# Editing an antibody Fv against YcgZ

YcgZ is a small regulatory protein from Enterobacteriaceae. The site considered here is a mostly helical surface that mixes nonpolar, polar and charged side chains.

Target sequence: MLFIQQSPRYFAKANLPTQQETLGEIVTEILKDGRNLSRKSLCAKLLCRLEHATGEEEQKHYNALIGLLFE

Starting Fv: VH: QVQLQQSGPRLVRPSQTLSLTCAISGDSVDNLAVSWSWIRQSPSRGLEWLGRTNFGDDVKNDYAVSVKSRITVNPDTSRNQFTLQLNSVTPEDTALYYCARMSRVDIPGLIPAFAYWGQGTLVTVSS VL: QSALTQPASVSGSPGQSITISCTGTSSAGVDLNYANWYQQHPDKAPKVLLYEVSKRPSGVSSRFSGSKSGNTASLTISGLQAEDQADYHCSSRLSNFTWVFGGGTKLTVL

The two are predicted to dock like this:
């Protein structure tokens, strides 16, 4: 376990998830938190992720998903 | 078109509370994609960001360190406005006060910059 | 003193290019990836020229461009015109998700 945490994969260039993968993760988080699933709760989770995003590609990913909620 | 209309007193005595209101048309104060800020301007300090409110499930207020102990920014969904309260004012708080909207996202029609400003309210703090 | 430093004034002649700097201190936690630039004419609210260093909103002239190197963001105005005479403000975000403005730069067109 400690060897895996130190592994080169931790420092490798991250592959961005698909939109479906990101939405699935967020839906799971909302349900585990015991909150209602809605456009509002999805948007709030995406905005939090966008605020903490560290790269242009990650920011584009979250902006695109948020854009879908405002269509 | 988004418009921000300010109101409030122009003269406040030292030690009192400065209260200003920013009424919003063309958008809603509970719009999750934007934040609502107060910014002031004086000859000695230039533009100075004071604080913001993000309306939503997880309402978050952020304030500049210089005023954090004295400032409150509150949204009001029933009147579609947000307010500034700055307690214990001194003559150093004399400034032109603006409300402003910034987008939290970069999508068509929304840019992450202070693109919409109120008309400004010159507040003088003096005896 | 602001966490962002700008020259107090700059000047140029019509047709010239000028650059206004905005330098952050590393100890203040300024993230210049969020650098924005605003133009302000007398008795008016600031108008956004650039956001996130170099992005230009619809309706802003391509004569305004931006860049960043190290702890300094720069606004360049090419083909200087009389109406460019104004105050110019930079801003950016701190690591604690609050905002700061530079002290402003008065541009005089001679």
């Amino acid at each position: 376990m400690l060897f895996i945490q130190q592994s080169p994969r931790y420092f490798a260039k991250a592959n961005l998830p698909t939109q479906q993968e990101t939405l699935g993760e967020i839906v799971t988080e909302i349900l585990k938190d015991g909150r209602n699933l809605s456009r509002k709760s999805l948007c709030a989770k995406l905005l939090c992720r966008l605020e903490h995003a560290t790269g242009e590609e990650e920011q584009k990913h979250y902006n695109a998903l948020i854009g879908l909620l405002f269509e | 078109q988004v418009q921000l209309q300010q109101s409030g007193p122009r003269l406040v005595r030292p030690s009192q509370t400065l209260s200003l209101t920013c009424a919003i048309s063309g958008d809603s104060v509970d719009n999750l994609a934007v934040s609502w800020s107060w910014i002031r301007q004086s000859p000695s300090r230039g533009l100075e960001w004071l604080g913001r409110t993000n309306f939503g499930d997880d309402v978050k207020n952020d304030y500049a360190v210089s005023v954090k102990s004295r400032i409150t920014v509150n949204p009001d969904t029933s009147r579609n406005q947000f307010t500034l309260q700055l307690n214990s004012v001194t003559p150093e708080d004399t400034a032109l006060y603006y409300c402003a909207r910034m987008s939290r996202v970069d999508i068509p029609g929304l840019i992450p910059a202070f693109a919409y400003w109120g008309q400004g309210t010159l507040v003088t703090v003096s005896s | 003193q602001s966490a962002l430093t700008q020259p107090a004034s700059v000047s140029g002649s019509p047709g010239q290019s000028i650059t206004i700097s905005c330098t952050g201190t590393s100890s203040a936690g300024v993230d210049l990836n969020y650098a924005n630039w605003y133009q302000q004419h007398p008795d008016k609210a600031p108008k956004v020229l650039l956001y996130e260093v170099s992005k230009r909103p619809s309706g802003v002239s391509s004569r305004f461009s931006g860049s960043k190197s190290g702890n300094t963001a720069s606004l360049t105005i090419s083909g200087l015109q009389a109406e460019d005479q104004a105050d110019y403000h930079c801003s950016s975000r701190l690591s604690n998700f609050t905002w700061v403005f530079g002290g402003g730069t008065k541009l005089t067109v001679l």

All structures and binding outcomes described here were predicted by a model, and none was measured. Numbering is sequential along each chain, and binder residues are marked VH or VL.

Initially, CDR-H1 lay against target Lys40, Cys43 and Phe70, while CDR-H3 covered target Leu47, Leu50, Asn63, Ile66 and Gly67. CDR-H2 formed salt bridges with target Arg35 and Glu51, and VL Phe97 rested on target Glu51 and His52. Each step edited the best design so far, the incumbent, and was judged against it.

## Step 1: VH A33H

Histidine replaced VH Ala33, a CDR-H1 residue that touched target Phe70. Predicted affinity decreased, and the edit was dropped. The variant could not be placed reliably, but a larger, polar ring may have suited this nonpolar spot poorly.

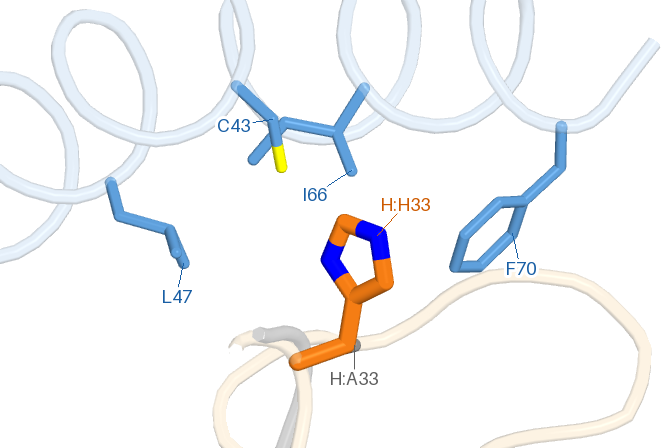
VH A33H, with the old side chain gray, the new one orange, and target Cys43, Leu47, Ile66 and Phe70 blue. These views use one predicted model apiece and draw its polar contacts as dashes; the text counts only contacts that most of the models share.

## Step 2: VH I107L

In CDR-H3, VH Ile107 lay against target Asn63 and Gly67 and was changed to leucine. The variant ranked higher and became the incumbent. Leucine contacted target Ile66 and Gly67. Moving the branch farther from the backbone probably improved the fit where glycine left the helix surface open.

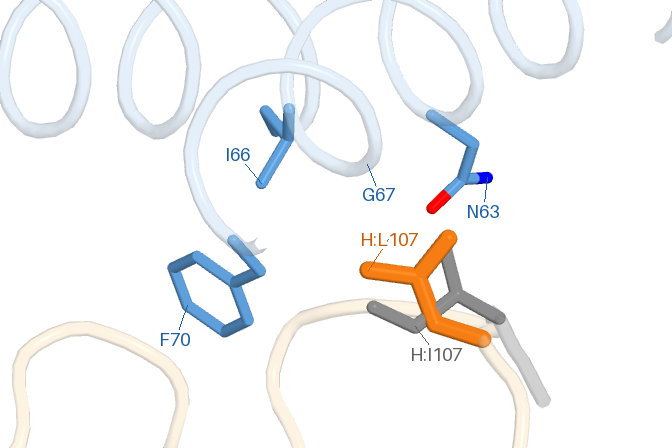
VH I107L beside target Asn63, Ile66, Gly67 and Phe70.

## Step 3: VH D106R

VH Asp106, which made a backbone hydrogen bond to target Asn63, became arginine. Predicted binding was reduced, so aspartate stayed. The hydrogen bond survived and VH Arg104 gained a salt bridge with target Glu51, but VH Leu107 left target Ile66. The long, positive side chain may have shifted the loop unfavorably.

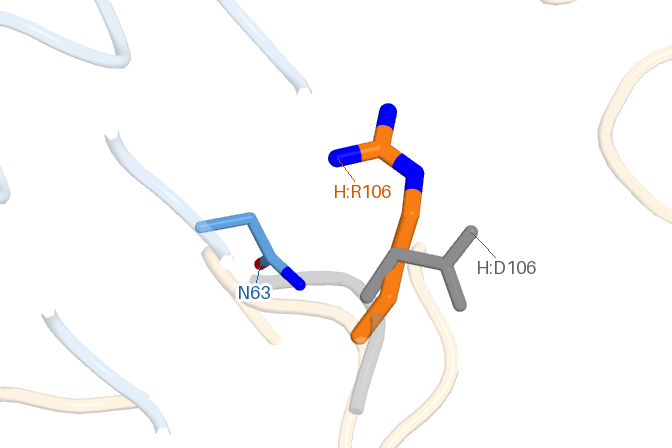
VH D106R beside target Asn63.

## Step 4: VH L32K and G56W

Lysine replaced VH Leu32, which rested on target Lys40 and Cys43, and tryptophan replaced VH Gly56, which grazed target Lys40 and Ala44 from CDR-H2. Predicted affinity decreased sharply, and both edits were discarded. No dependable binding geometry emerged. Repulsion from target Lys40 or crowding by tryptophan could have been responsible, but the effects were not separated.

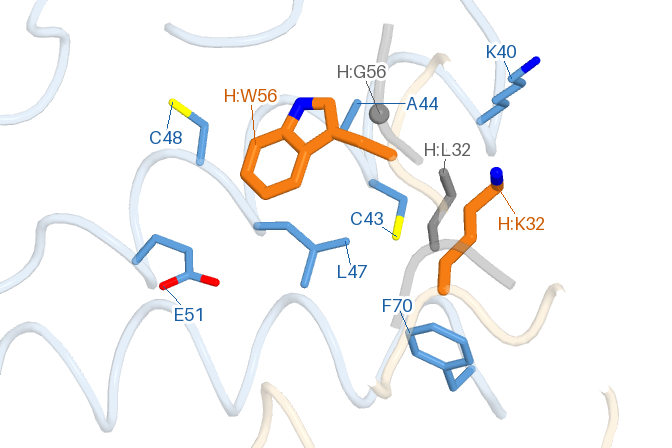
VH L32K and G56W among target residues including Lys40, Cys43 and Ala44.

## Step 5: VH R52S

VH Arg52 in CDR-H2, salt-bridged to target Glu51, was shortened to serine. Predicted binding was essentially unchanged, and the incumbent stood. Serine made no lasting target contact, suggesting that the bridge contributed little. The cost of stripping water from charges can offset their attraction.

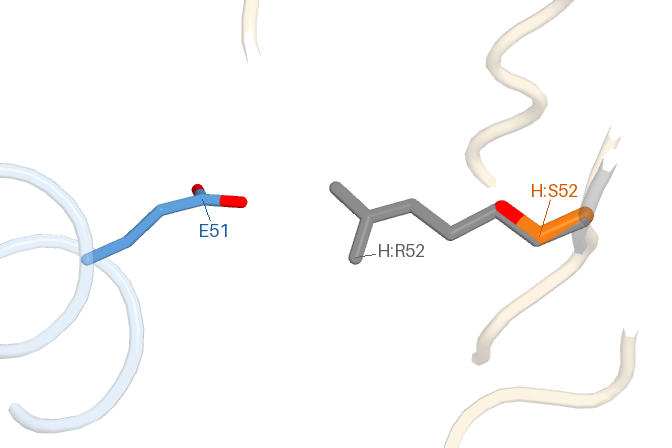
VH R52S beside target Glu51.

## Step 6: VH L107S

Serine replaced VH Leu107, which touched target Ile66 and Gly67. The variant ranked far lower, and leucine was retained. Its position on the target was uncertain, but a small hydroxyl-bearing side chain probably could not supply the nonpolar bulk that covered this helix.

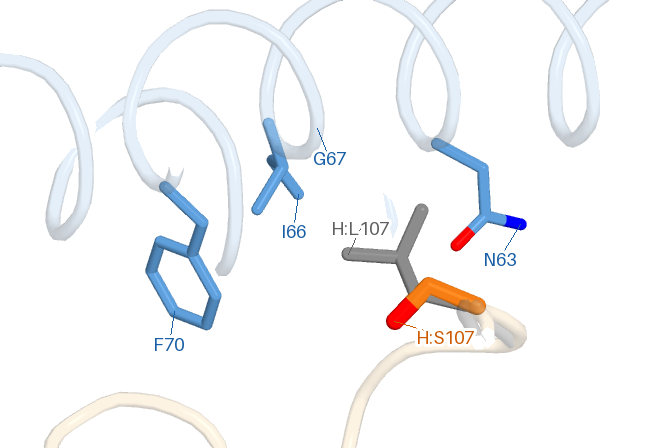
VH L107S overlaid on the earlier design's pose, with target Asn63, Ile66, Gly67 and Phe70.

## Step 7: VH A33W

VH Ala33, still against target Phe70, was changed to tryptophan. The edit was predicted to diminish binding and was dropped. The indole reached target Cys43, Leu47, Ile66 and Phe70, yet VH Asp106 lost its bond to target Asn63, and VH Leu107 left target Ile66 and Gly67. Bulk here apparently bought local contact at the expense of CDR-H3.

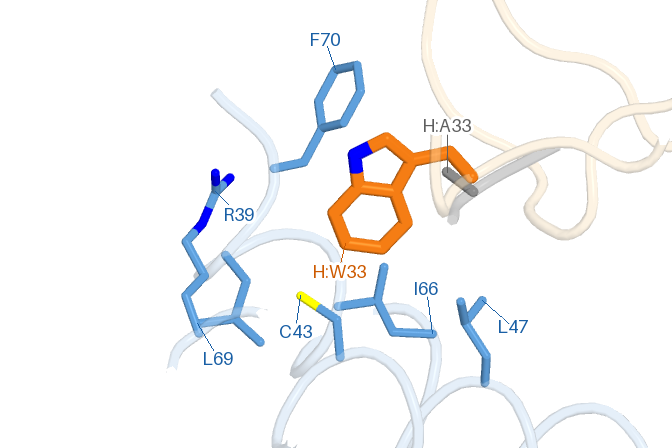
VH A33W amid target Arg39, Cys43, Leu47, Ile66, Leu69 and Phe70.

## Step 8: VH D106N and L107S

VH Asp106, with its backbone bond to target Asn63, became asparagine, while VH Leu107, against target Ile66 and Gly67, became serine. Predicted binding was greatly reduced, and neither edit was kept. The complex could not be modelled with confidence. L107S alone had caused a large decline, so the effect of asparagine remained unknown.

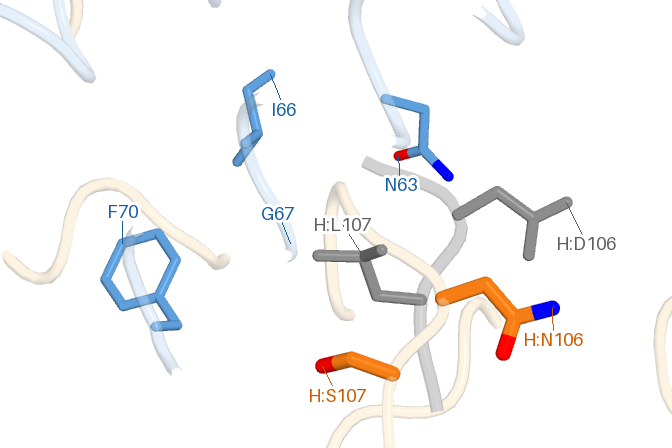
VH D106N and L107S near target Asn63, Ile66, Gly67 and Phe70.

## Step 9: VH P112R

Arginine replaced VH Pro112, a CDR-H3 residue without a consistent target contact. Predicted affinity increased, giving a new incumbent. Arginine only brushed target Leu50 and Gln59, and VH Leu107 lost contact with target Ile66, so the contacts did not explain the gain. Removing proline's backbone constraint may have helped the loop settle.

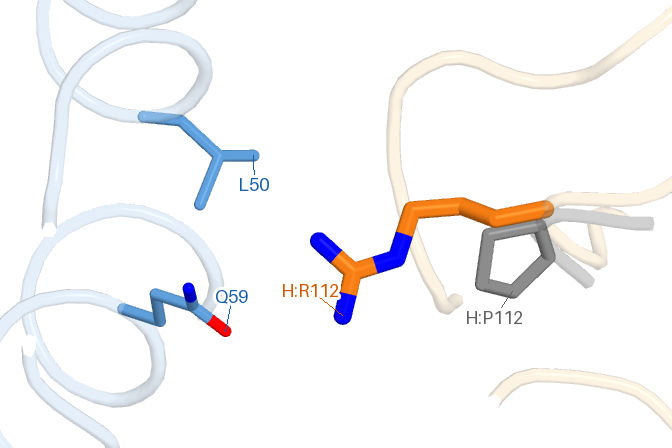
VH P112R near target Leu50 and Gln59.

## Step 10: VH K60V

VH Lys60 in CDR-H2, then salt-bridged to target Glu51, became valine. The variant ranked about level and was not adopted. Valine held no stable contact with the target, so this bridge also appeared dispensable.

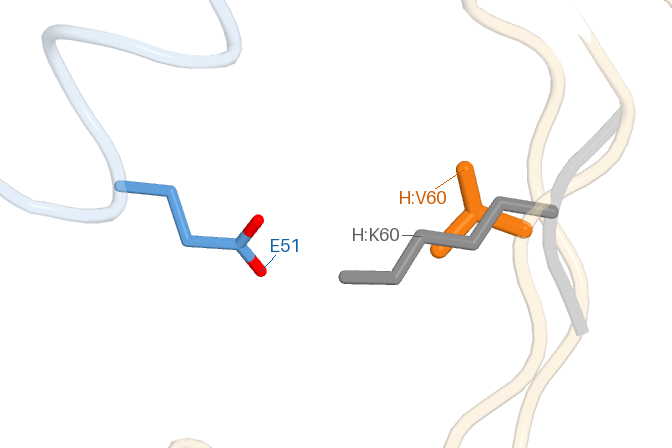
VH K60V beside target Glu51.

## Step 11: VH N54R

VH Asn54 in CDR-H2 had no regular partner on the target and was changed to arginine. This edit was predicted to boost binding and was carried forward. Arginine formed a salt bridge with target Glu51, probably by supplying reach and charge that asparagine lacked. Alongside steps 5 and 10, this suggested that a bridge's value depended on its placement.

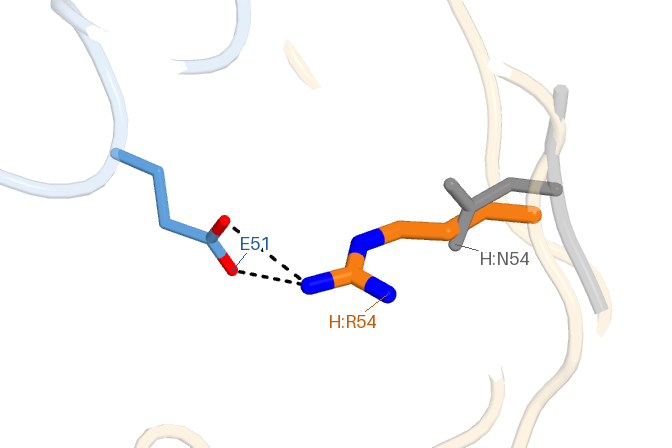
VH N54R beside target Glu51.

## Step 12: VL Y34T

Threonine replaced VL Tyr34 in CDR-L1, which hydrogen-bonded to target Gln59. Predicted affinity stayed about the same, and tyrosine remained. Threonine did not engage the target consistently, but VH Arg112 gained a hydrogen bond to target Asn63, perhaps compensating.

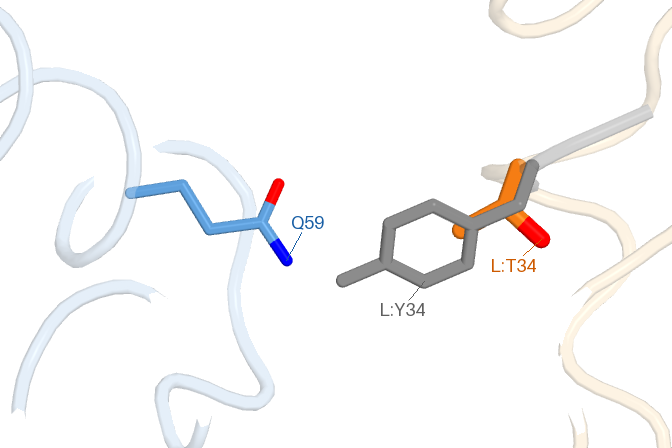
VL Y34T beside target Gln59.

## Step 13: VH A33V and D106S

VH Ala33, against target Phe70, became valine, and VH Asp106, with its backbone bond to target Asn63, became serine. Predicted binding improved, and both edits entered the incumbent. Those contacts persisted, while VH Arg112 gained a hydrogen bond to target Gln59. Valine may have filled space without crowding, or serine may have eased the loop's fit, but neither could be credited alone.

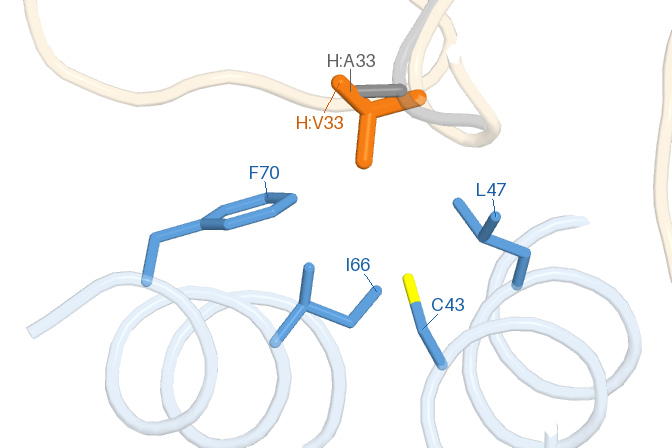
VH A33V near target Cys43, Leu47, Ile66 and Phe70.

## Step 14: VH G56K and R104L

Lysine replaced VH Gly56, which skimmed target Ala44, and leucine replaced VH Arg104 of CDR-H3, which lay on target Leu47. The pair was expected to reduce affinity and was dropped. Lysine settled against target Ala44, and leucine kept the contact with target Leu47. However, a salt bridge from VH Asp57 to target Lys45 disappeared, as did the bond from VL Tyr34 to target Gln59. These changes may have outweighed relief of a like-charge approach between framework VH Asp62 and target Glu51, though neither edit was isolated.

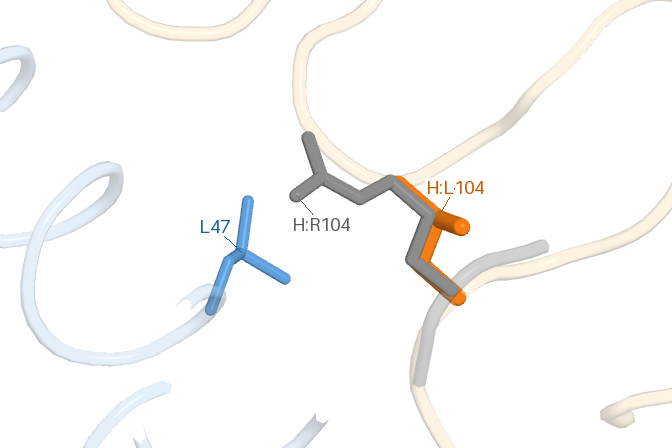
VH R104L beside target Leu47.

## Step 15: VH G56E and L107F

VH Gly56, lightly touching target Ala44, became glutamate, and VH Leu107, over target Gly67, became phenylalanine. The variant ranked lower, leaving the incumbent in place. Glutamate contacted target Ala44, and phenylalanine spread across target Asn63, Ile66 and Gly67. Meanwhile, VH Arg54 and Asp57 lost their bridges to target Glu51 and Lys45, respectively. Glutamate may have disturbed CDR-H2, although phenylalanine could also have contributed.

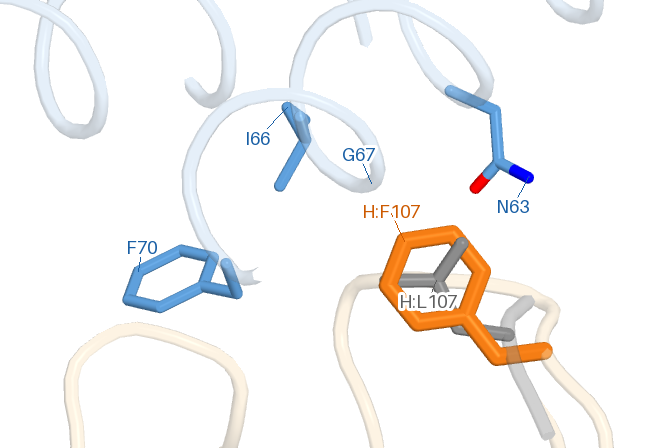
VH L107F near target Asn63, Ile66, Gly67 and Phe70.

## The design with VH A33V, N54R, D106S, I107L and P112R

The incumbent from step 13 was the best overall. It ranked far higher than the start, and its interface was predicted with confidence.

Final Fv: VH: QVQLQQSGPRLVRPSQTLSLTCAISGDSVDNLVVSWSWIRQSPSRGLEWLGRTRFGDDVKNDYAVSVKSRITVNPDTSRNQFTLQLNSVTPEDTALYYCARMSRVSLPGLIRAFAYWGQGTLVTVSS VL: QSALTQPASVSGSPGQSITISCTGTSSAGVDLNYANWYQQHPDKAPKVLLYEVSKRPSGVSSRFSGSKSGNTASLTISGLQAEDQADYHCSSRLSNFTWVFGGGTKLTVL

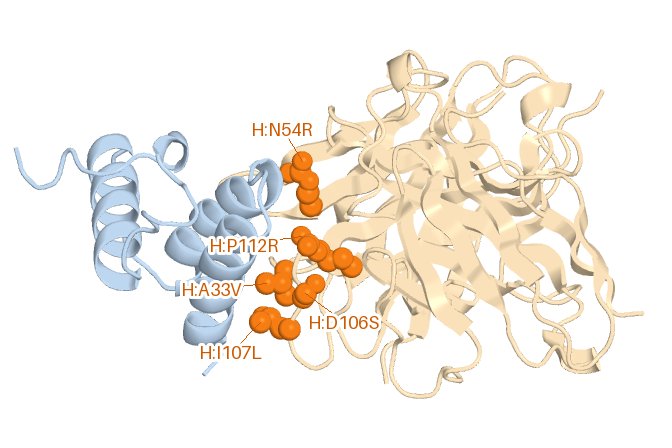
The final complex, with YcgZ pale blue, the Fv pale orange, and side chains that differ from the start as orange spheres.

The predictions favored moderately sized nonpolar side chains against the YcgZ helices. The clearest case was leucine at VH 107 over target Gly67. It was accompanied by VH Val33 on target Phe70, VH Leu32 on target Lys40 and Cys43, and the unedited VH Val105 on target Ile66. Valine at VH 33 was favored jointly with serine at VH 106, which preserved the backbone bond to target Asn63.

Around these contacts, the predictions favored arginine at VH 54, facing target Glu51, and at VH 112, near target Gln59. VH Asp57 paired with target Arg35 and Lys45 but was never varied, whereas VH Arg52, VH Lys60 and VL Tyr34 were individually replaceable.

The predictions argued against serine at VH 107, bulky rings at VH 33 and arginine at VH 106. Keeping VH Gly56 and Leu32 also looked prudent, although their replacements were tested only in pairs. Larger side chains that added contact while displacing existing interactions were generally disfavored.